Engineer: A cysteine in a glycine-rich loop marks one edge of this site on an ester cyclase from Verrucomicrobiaceae. The target sequence is: MSTLTPSEVSRLWFGDMWNKRDTGLVRELMAPDAIGTFEGGMTMVGPDGFIEFQKSFLEAVPDLKVELLKSVTEGDDVCVHWRGSGLHCGAGLGCAPSGKQIEFQGVTWLTVKNGQIVAGQDFWNLGGLMQHLAE

The starting design, a 93-residue minibinder, is: RRRRRRRNRREYRRILQKLVRKLMRQVNQALDNDEDEDIVFVYLFQFVLEARMHLDKLFDDDDEREELEKELEKLARRLFKLLQRMVKRHRRR

Co-folded model of the target and the binder:
């Protein structure tokens, strides 16, 4: 009970941190020097970078809902297939609010050690989503 | 306080110029290498996030931060349109 498993970390991350807007969980679940990597080589280091990412995305899509579709765990790794949805009605993504209802999916690969995320890799088409919103 | 406020605005503007140069280097490199053109919009989002982190560090006053966030939003929209034009021109080659 003292150390969260990769599966438990992922459930808190997607369920509570994202869907309940529990920003405090970012600092609890993410190691201070953890590296998050996104498509195109975009990286963020530590909880502060991810908190700003979450803040900006939620400003753009305030009603964002994240569904955990499936996950697989092996050793320290957990791989989560998720779906995001919401209304793009705010600024925060670098483009004007489009007014569009969006749905997108992706995979996040997390490495969890001692109950904390030490590395994460996102696989989703953020660039294509952003271009679609500007059309 | 007024003096510190003016210094912080100058520093923020200098940081924005540096971040725009970084963005344009990333964009030009991606286009020159014929990589996935949509990645340039991910680089723009990174620019927005980095600029916002600097805003949070440099400015404590909520009204001043909100003003500068609105200015950042306008800059980001202009850059987004520029990137769209650059991608379209590249696709025609």
């Amino acid at each position: 009970m003292s150390t969260l498993t990769p599966s438990e970390v992922s459930r808190l991350w997607f369920g509570d941190m994202w869907n309940k807007r529990d920003t405090g969980l970012v600092r609890e679940l993410m190691a201070p020097d953890a590296i998050g990597t996104f498509e195109g080589g975009m990286t963020m280091v530590g909880p502060d970078g991810f908190i700003e990412f979450q803040k900006s995305f939620l400003e753009a899509v305030p009603d964002l809902k994240v569904e955990l579709l499936k996950s697989v765990t092996e050793g320290d790794d957990v791989c989560v297939h998720w779906r995001g949805s919401g209304l793009h009605c705010g600024a925060g993504l670098g483009c004007a609010p489009s007014g569009k209802q969006i749905e997108f999916q992706g995979v996040t690969w997390l490495t969890v050690k001692n109950g904390q995320i030490v590395a994460g890799q996102d696989f989703w088409n953020l660039g294509g989503l952003m271009q679609h919103l500007a059309e | 306080r007024r003096r510190r406020r003016r210094r912080n605005r100058r520093e923020y503007r200098r940081i924005l110029q540096k971040l725009v140069r970084k963005l344009m280097r990333q964009v030009n490199q991606a286009l020159d290498n014929d990589e996935d053109e949509d990645i340039v919009f991910v680089y723009l989002f990174q620019f927005v996030l980095e600029a916002r982190m600097h805003l949070d560090k440099l400015f404590d006053d909520d009204d001043e931060r909100e003003e500068l966030e609105k200015e950042l939003e306008k800059l980001a929209r202009r850059l987004f349109k520029l990137l769209q034009r650059m991608v379209k021109r590249h696709r025609r080659r």

How do they meet?

Analyst: The binder's second helix crosses a hydrophobic patch bordered by charged residues, and its third lies beside the loop holding the target's Cys95. All structures here are computed, and each edit's effect is inferred from the predicted interface, not measured. Every trial is compared with the parent, the best design so far.

Engineer: The first trial changes the binder's isoleucine 39 to proline and phenylalanine 80 to methionine. What do they replace?

Analyst: Ile39 rests on the target's Glu39 and Gly40, and Phe80 on its Cys95, Met130 and Ala134. Predicted affinity falls. Pro39 only grazes Gly40, and Met80 loses Cys95. Either loss could matter, and proline may also disturb the helix.

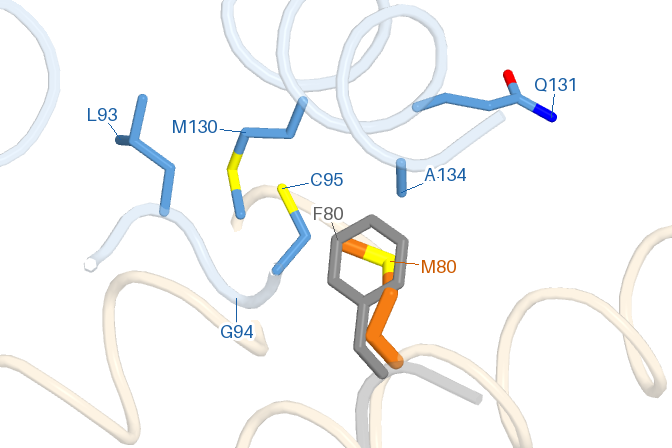
Phenylalanine 80 to methionine near the target's Cys95, Met130 and Ala134, with the old side chain gray, the new one orange and target residues blue. Only one of the repeated predictions is pictured each time, with dashes for its possible hydrogen bonds; the description keeps to bonds found in a majority of the models.

Engineer: What about phenylalanine 80 to arginine alone, at that same patch?

Analyst: It ranks lower. Arg80 hydrogen-bonds to the target's Met130 backbone and still touches Ala134, but loses Cys95, and packing thins elsewhere. A charged group probably substitutes poorly for a ring on this nonpolar surface.

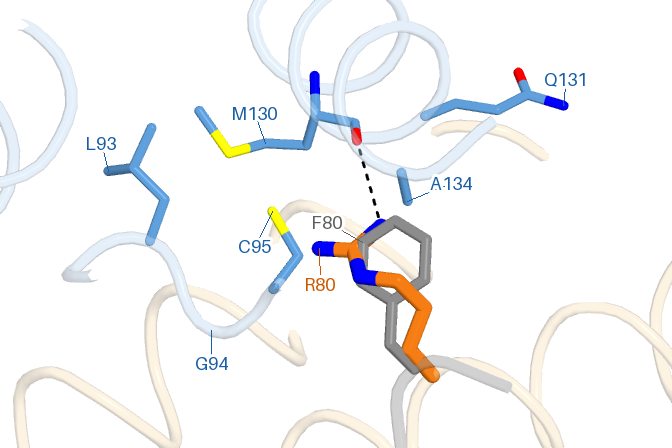
Phenylalanine 80 to arginine beside the target's Cys95, Met130 and Ala134.

Engineer: Next come valine 42 to arginine and valine 48 to glutamine.

Analyst: The binder's Val42 sits against the target's Glu39, Met42 and Leu126, while Val48 brushes its Gly92 and Gly94. Predicted affinity decreases sharply, and no reliable pose emerges. Arginine may be too large and polar for that space, though the two effects cannot be separated.

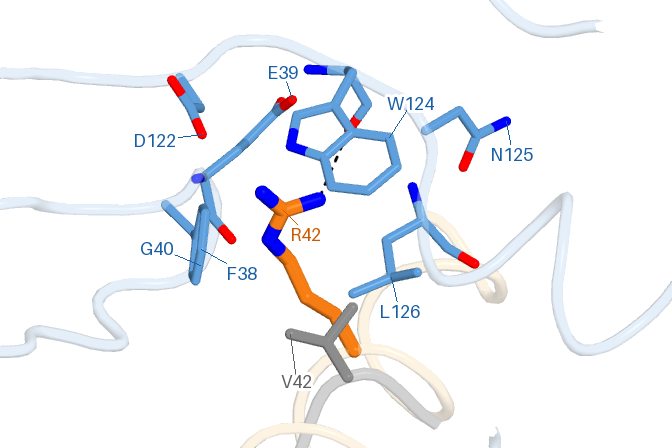
Valine 42 to arginine near the target's Glu39, Gly40 and Leu126.

Engineer: And phenylalanine 45 to glutamine with phenylalanine 80 to glycine?

Analyst: Phe45 nestles among the target's Phe53, Ser56, Phe57, Leu93, Leu126 and Met130, and Phe80 covers the adjoining patch. The pair comes out far behind in the prediction, with no dependable placement. Removing both rings likely strips away much of the hydrophobic contact.

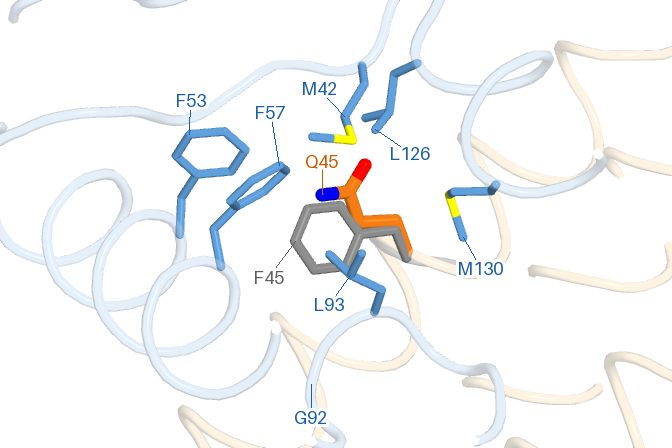
Phenylalanine 45 to glutamine, designs superimposed, among the target's Phe53, Leu93 and Leu126.

Engineer: How about valine 48 to isoleucine with arginine 77 to glutamine?

Analyst: Val48 skims the target's glycine-rich loop, and Arg77 leans on its Ala96. Predicted affinity rises, making this the parent. Ile48 adds light contact with the target's Ser56 and Leu93. Gln77 lies against Cys95 and Ala96 and forms a backbone-to-backbone hydrogen bond with Gly94. The helix may settle better against the loop, through either edit or both.

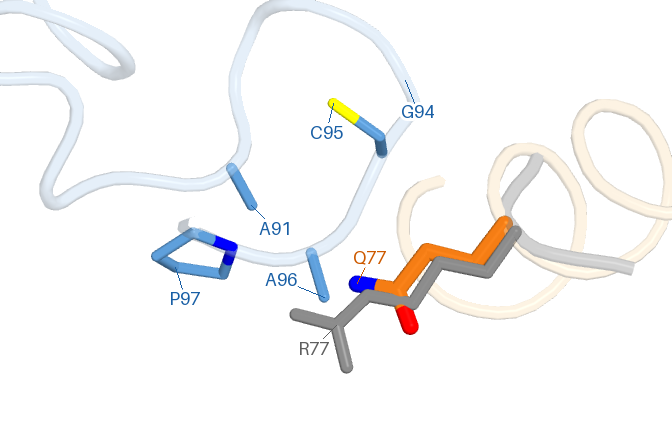
Arginine 77 to glutamine beside the target's Gly94, Cys95 and Ala96.

Engineer: From there, what about arginine 52 to serine and alanine 76 to histidine?

Analyst: The binder's Arg52 forms salt bridges with the target's Glu52 and Glu59, and Ala76 just reaches its Gly94. This ranks far lower, and the binder's position becomes uncertain. Serine cannot replace those bridges, and histidine might crowd the loop.

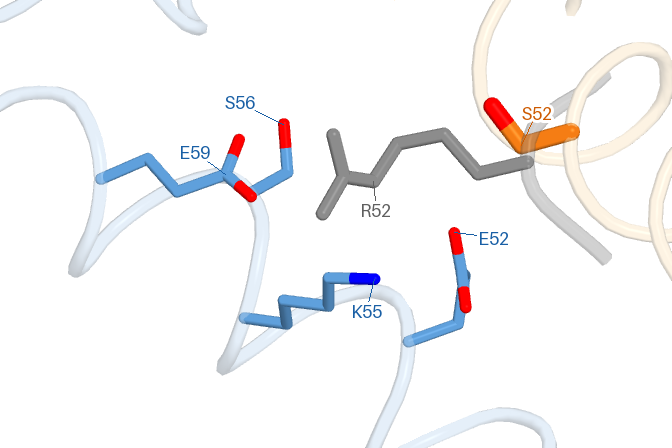
Arginine 52 to serine near the target's Glu52, Lys55 and Glu59.

Engineer: Then valine 42 to isoleucine with glutamine 77 to threonine?

Analyst: In this parent, Val42 touches the target's Met42 and Leu126, and Gln77 hugs the loop. Predicted affinity decreases. Ile42 adds the target's Gly127, but Thr77 makes only faint loop contact and lacks the hydrogen bond to Gly94. That loss may outweigh the extra packing.

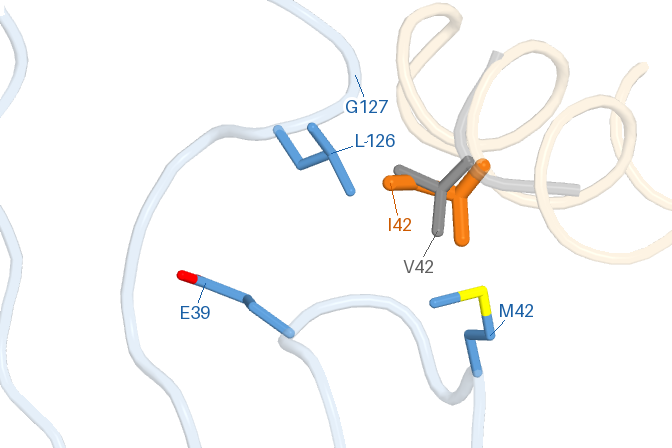
Valine 42 to isoleucine beside the target's Met42, Leu126 and Gly127.

Engineer: What does phenylalanine 41 to isoleucine do by itself?

Analyst: Phe41 lies on the target's Met130 and Gln131. The edit is predicted to be strongly deleterious. The binder adopts another pose, with Ile41 against the target's Gln105 and Gly106. The broad ring seems to help hold the original arrangement in a way a branched side chain cannot.

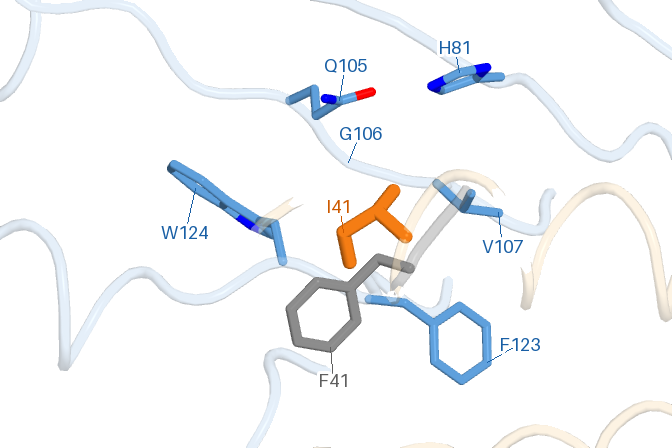
Phenylalanine 41 to isoleucine, designs superimposed, near the target's Gln105 and Gly106.

Engineer: Suppose phenylalanine 41 to isoleucine comes with phenylalanine 45 to asparagine.

Analyst: These rings both touch the target's Met130, with Phe45 also reaching Phe53, Leu93 and Leu126. Predicted affinity falls steeply, leaving no trustworthy pose. Since Ile41 is costly alone, this says little about asparagine.

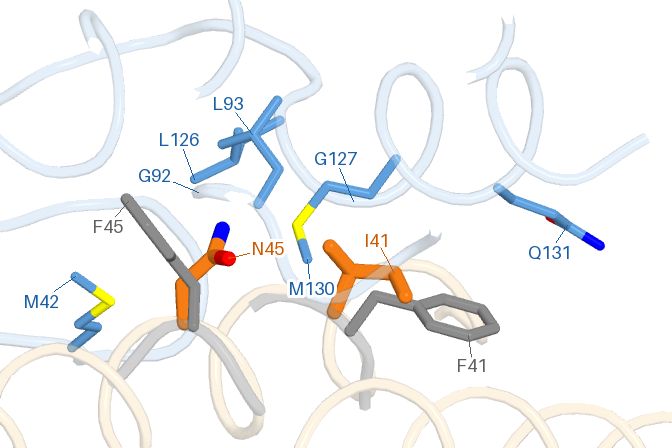
Phenylalanine 45 to asparagine and phenylalanine 41 to isoleucine, designs superimposed, around the target's Leu126, Met130 and Gln131.

Engineer: And phenylalanine 45 to asparagine with glutamate 73 to isoleucine?

Analyst: Phe45 fills the hydrophobic patch, while Glu73 touches only the target's Ala91. The variant ranks much lower and finds no convincing position. A short polar amide among nonpolar side chains is the likelier cause, though it is not isolated.

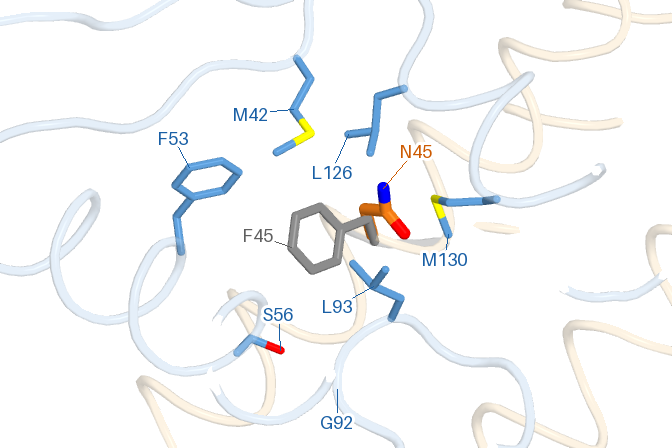
Phenylalanine 45 to asparagine, designs superimposed, among the target's Phe53, Leu93 and Met130.

Engineer: Next are methionine 53 to histidine and glutamine 84 to phenylalanine.

Analyst: The binder's Met53 stretches over the target's Asp48, Gly49 and Glu52, and Gln84 grazes its Ala134. They come out far behind in the prediction, without a settled pose. Histidine may fit that shallow surface poorly, but the new phenylalanine could also contribute.

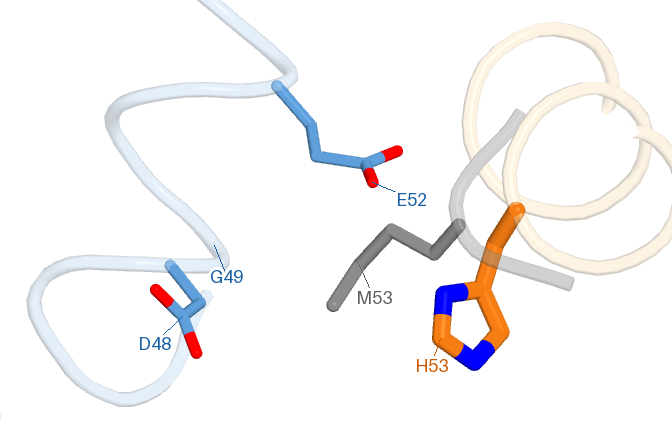
Methionine 53 to histidine beside the target's Asp48, Gly49 and Glu52.

Engineer: What about aspartate 56 to arginine?

Analyst: Asp56 makes a salt bridge with the target's Lys55 but sits near its like-charged Glu52. Predicted affinity increases, and the edit joins the parent. Arg56 forms salt bridges with the target's Asp48 and Glu52. Turning repulsion into attraction apparently outweighs losing the Lys55 bridge and approaching the target's Arg27.

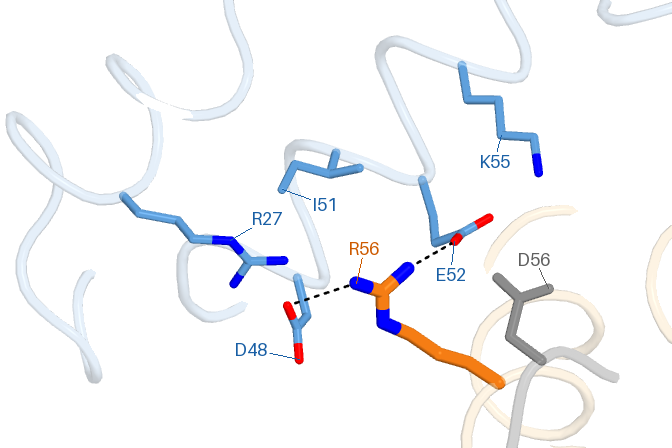
Aspartate 56 to arginine among the target's Arg27, Asp48, Glu52 and Lys55.

Engineer: Now phenylalanine 41 to leucine with phenylalanine 80 to valine?

Analyst: Phe41 contacts the target's Met130 and Gln131, and Phe80 spans its Gly94, Cys95, Met130 and Ala134. Predicted affinity falls a long way, and no pose is credible. Both replacements are hydrophobic, which suggests that size and shape matter too.

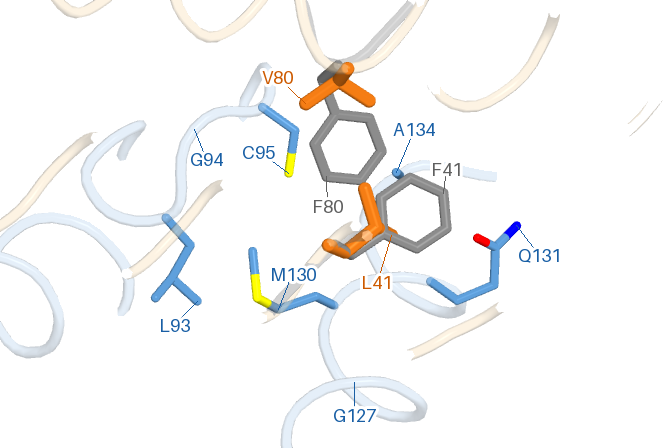
Phenylalanine 80 to valine and phenylalanine 41 to leucine around the target's Cys95, Met130 and Gln131.

Engineer: How does methionine 53 to lysine fare?

Analyst: Met53 covers the target's Gly49, between Asp48 and Glu52. Lysine is predicted to be highly deleterious, and the binder cannot be placed reliably. Nearby acids do not guarantee a welcome for positive charge, and this spot probably needs methionine's nonpolar packing.

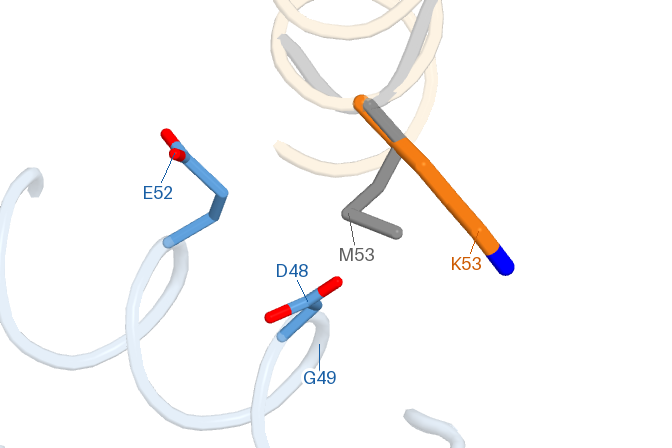
Methionine 53 to lysine, designs superimposed, near the target's Asp48, Gly49 and Glu52.

Engineer: And glutamine 46 to phenylalanine?

Analyst: Gln46 rests on the target's Met42. The edit is predicted to be roughly neutral, so the parent stays. Phe46 also reaches the target's Phe38 and Met44, but the binder's Val42 and Phe45 lose touch with Met42. The ring seems to redistribute packing without improving it.

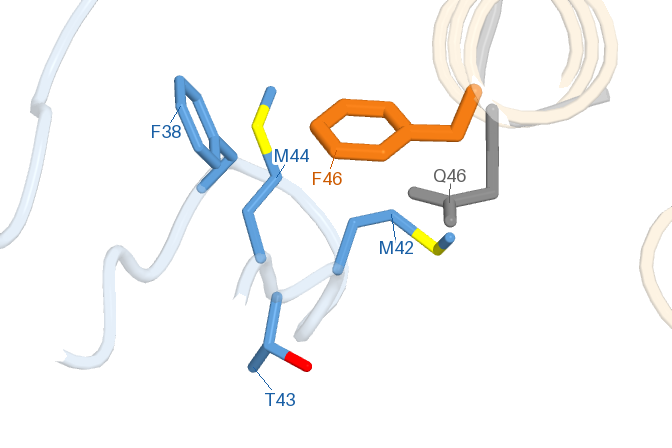
Glutamine 46 to phenylalanine beside the target's Phe38, Met42 and Met44.

Engineer: What of isoleucine 39 to tyrosine with leucine 49 to valine?

Analyst: Ile39 touches the target's Gly40, and Leu49 its Met42 and Phe53. The pair comes out ahead in the prediction and is carried forward. Tyr39 stays on Gly40, while Val49 keeps Phe53 and trades Met42 for the target's Glu52. The binder's Arg56 moves away from Arg27 but loses its Asp48 bridge. These shifts do not clearly explain the gain.

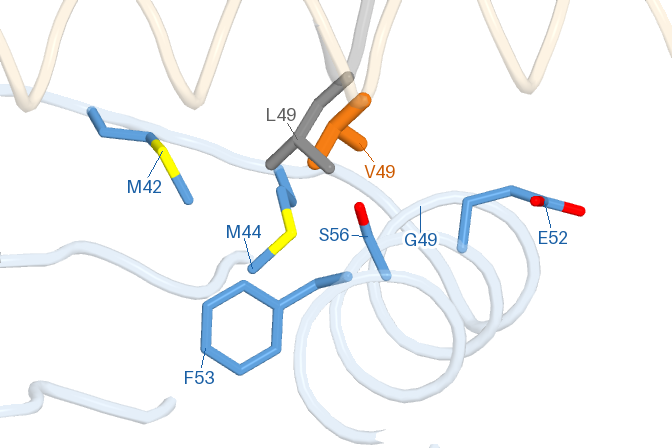
Leucine 49 to valine near the target's Met42, Glu52 and Phe53.

Engineer: On this parent, what does phenylalanine 80 to arginine do?

Analyst: Phe80 still links the target's Gly94 and Cys95 with Met130 and Ala134. The variant ranks lower. Arg80 keeps those contacts and hydrogen-bonds to the backbones of the target's Leu93, Gly94 and Met130, but the binder's Gln77 loses its bond to Gly94. The new bonds probably fail to repay tucking a charge into this patch.

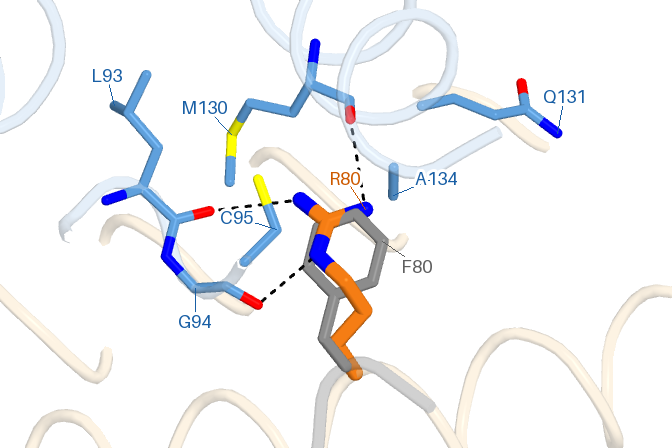
Phenylalanine 80 to arginine among the target's Leu93, Gly94 and Met130.

Engineer: And phenylalanine 45 to methionine?

Analyst: Phe45 now touches the target's Met42, Phe53, Ser56, Leu93, Leu126 and Met130. Predicted affinity rises, giving a new parent. Met45 keeps all of these except Ser56, and the binder's Val42 gains the target's Gly40. Unlike the amides tried here, methionine preserves hydrophobic packing, and its flexibility may improve the fit.

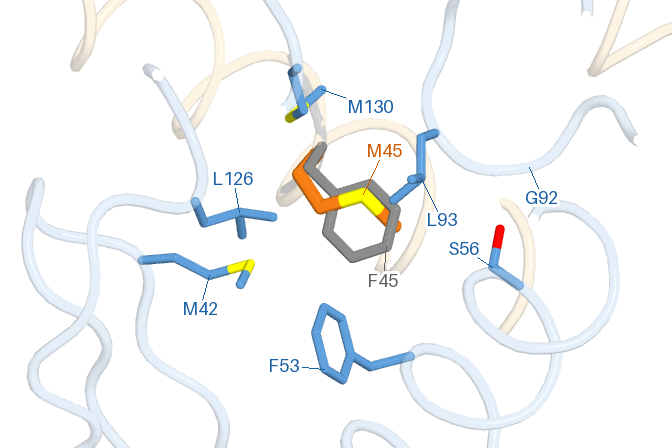
Phenylalanine 45 to methionine among the target's Met42, Phe53, Leu93 and Leu126.

Engineer: What about arginine 52 to histidine with glutamine 77 to arginine?

Analyst: Arg52 bridges to the target's Glu52 and Glu59, and Gln77 holds the Gly94 loop. Predicted affinity decreases greatly and the pose changes. His52 meets the target's Trp109 and Gln121, and Arg77 its Glu39. Because the starting design holds the original pose with Arg77, the lost salt bridges are the stronger suspect.

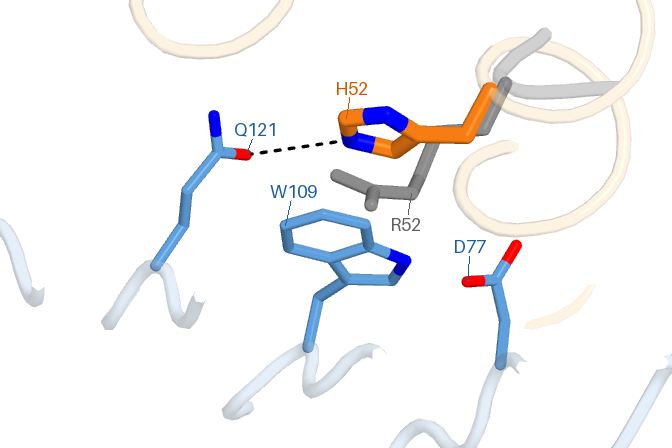
Arginine 52 to histidine, designs superimposed, near the target's Trp109 and Gln121.

Engineer: Which design is best overall?

Analyst: The one carrying Tyr39, Met45, Ile48, Val49, Arg56 and Gln77. It ranks far higher than the start, with a confidently predicted interface. Its sequence is: RRRRRRRNRREYRRILQKLVRKLMRQVNQALDNDEDEDYVFVYLMQFIVEARMHLRKLFDDDDEREELEKELEKLAQRLFKLLQRMVKRHRRR

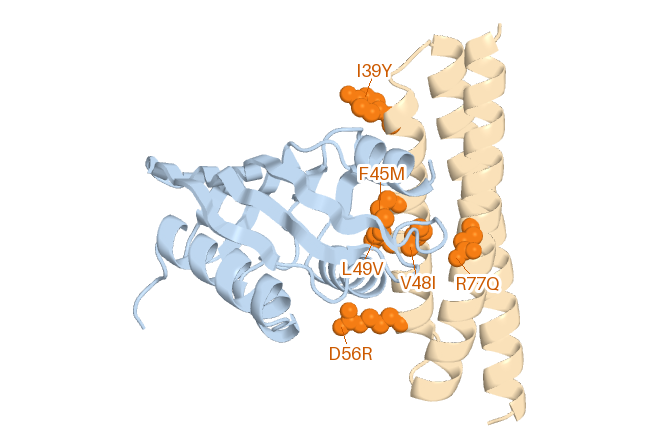
The final complex, with the target pale blue, the binder pale orange and side chains that differ from the start as orange spheres.

Engineer: So what does this target want from a binder?

Analyst: The predictions favor a hydrophobic center, with methionine at binder position 45 against the target's Phe53, Leu93 and Leu126, and phenylalanines at 41 and 80 around its Met130. They favor methionine at binder position 53, over the target's Gly49, and arginines at 52 and 56 facing the acidic rim. Gln77 with Ile48 suits the glycine-rich loop, and Tyr39 with Val49 is also preferred, though each is supported only as a pair. Extra bulk at 46 brings no clear benefit. The predictions argue against shrinking either phenylalanine, putting charge at 53 or 80 and, less certainly, placing polar residues at 42 or 45 or giving up the salt bridges of Arg52.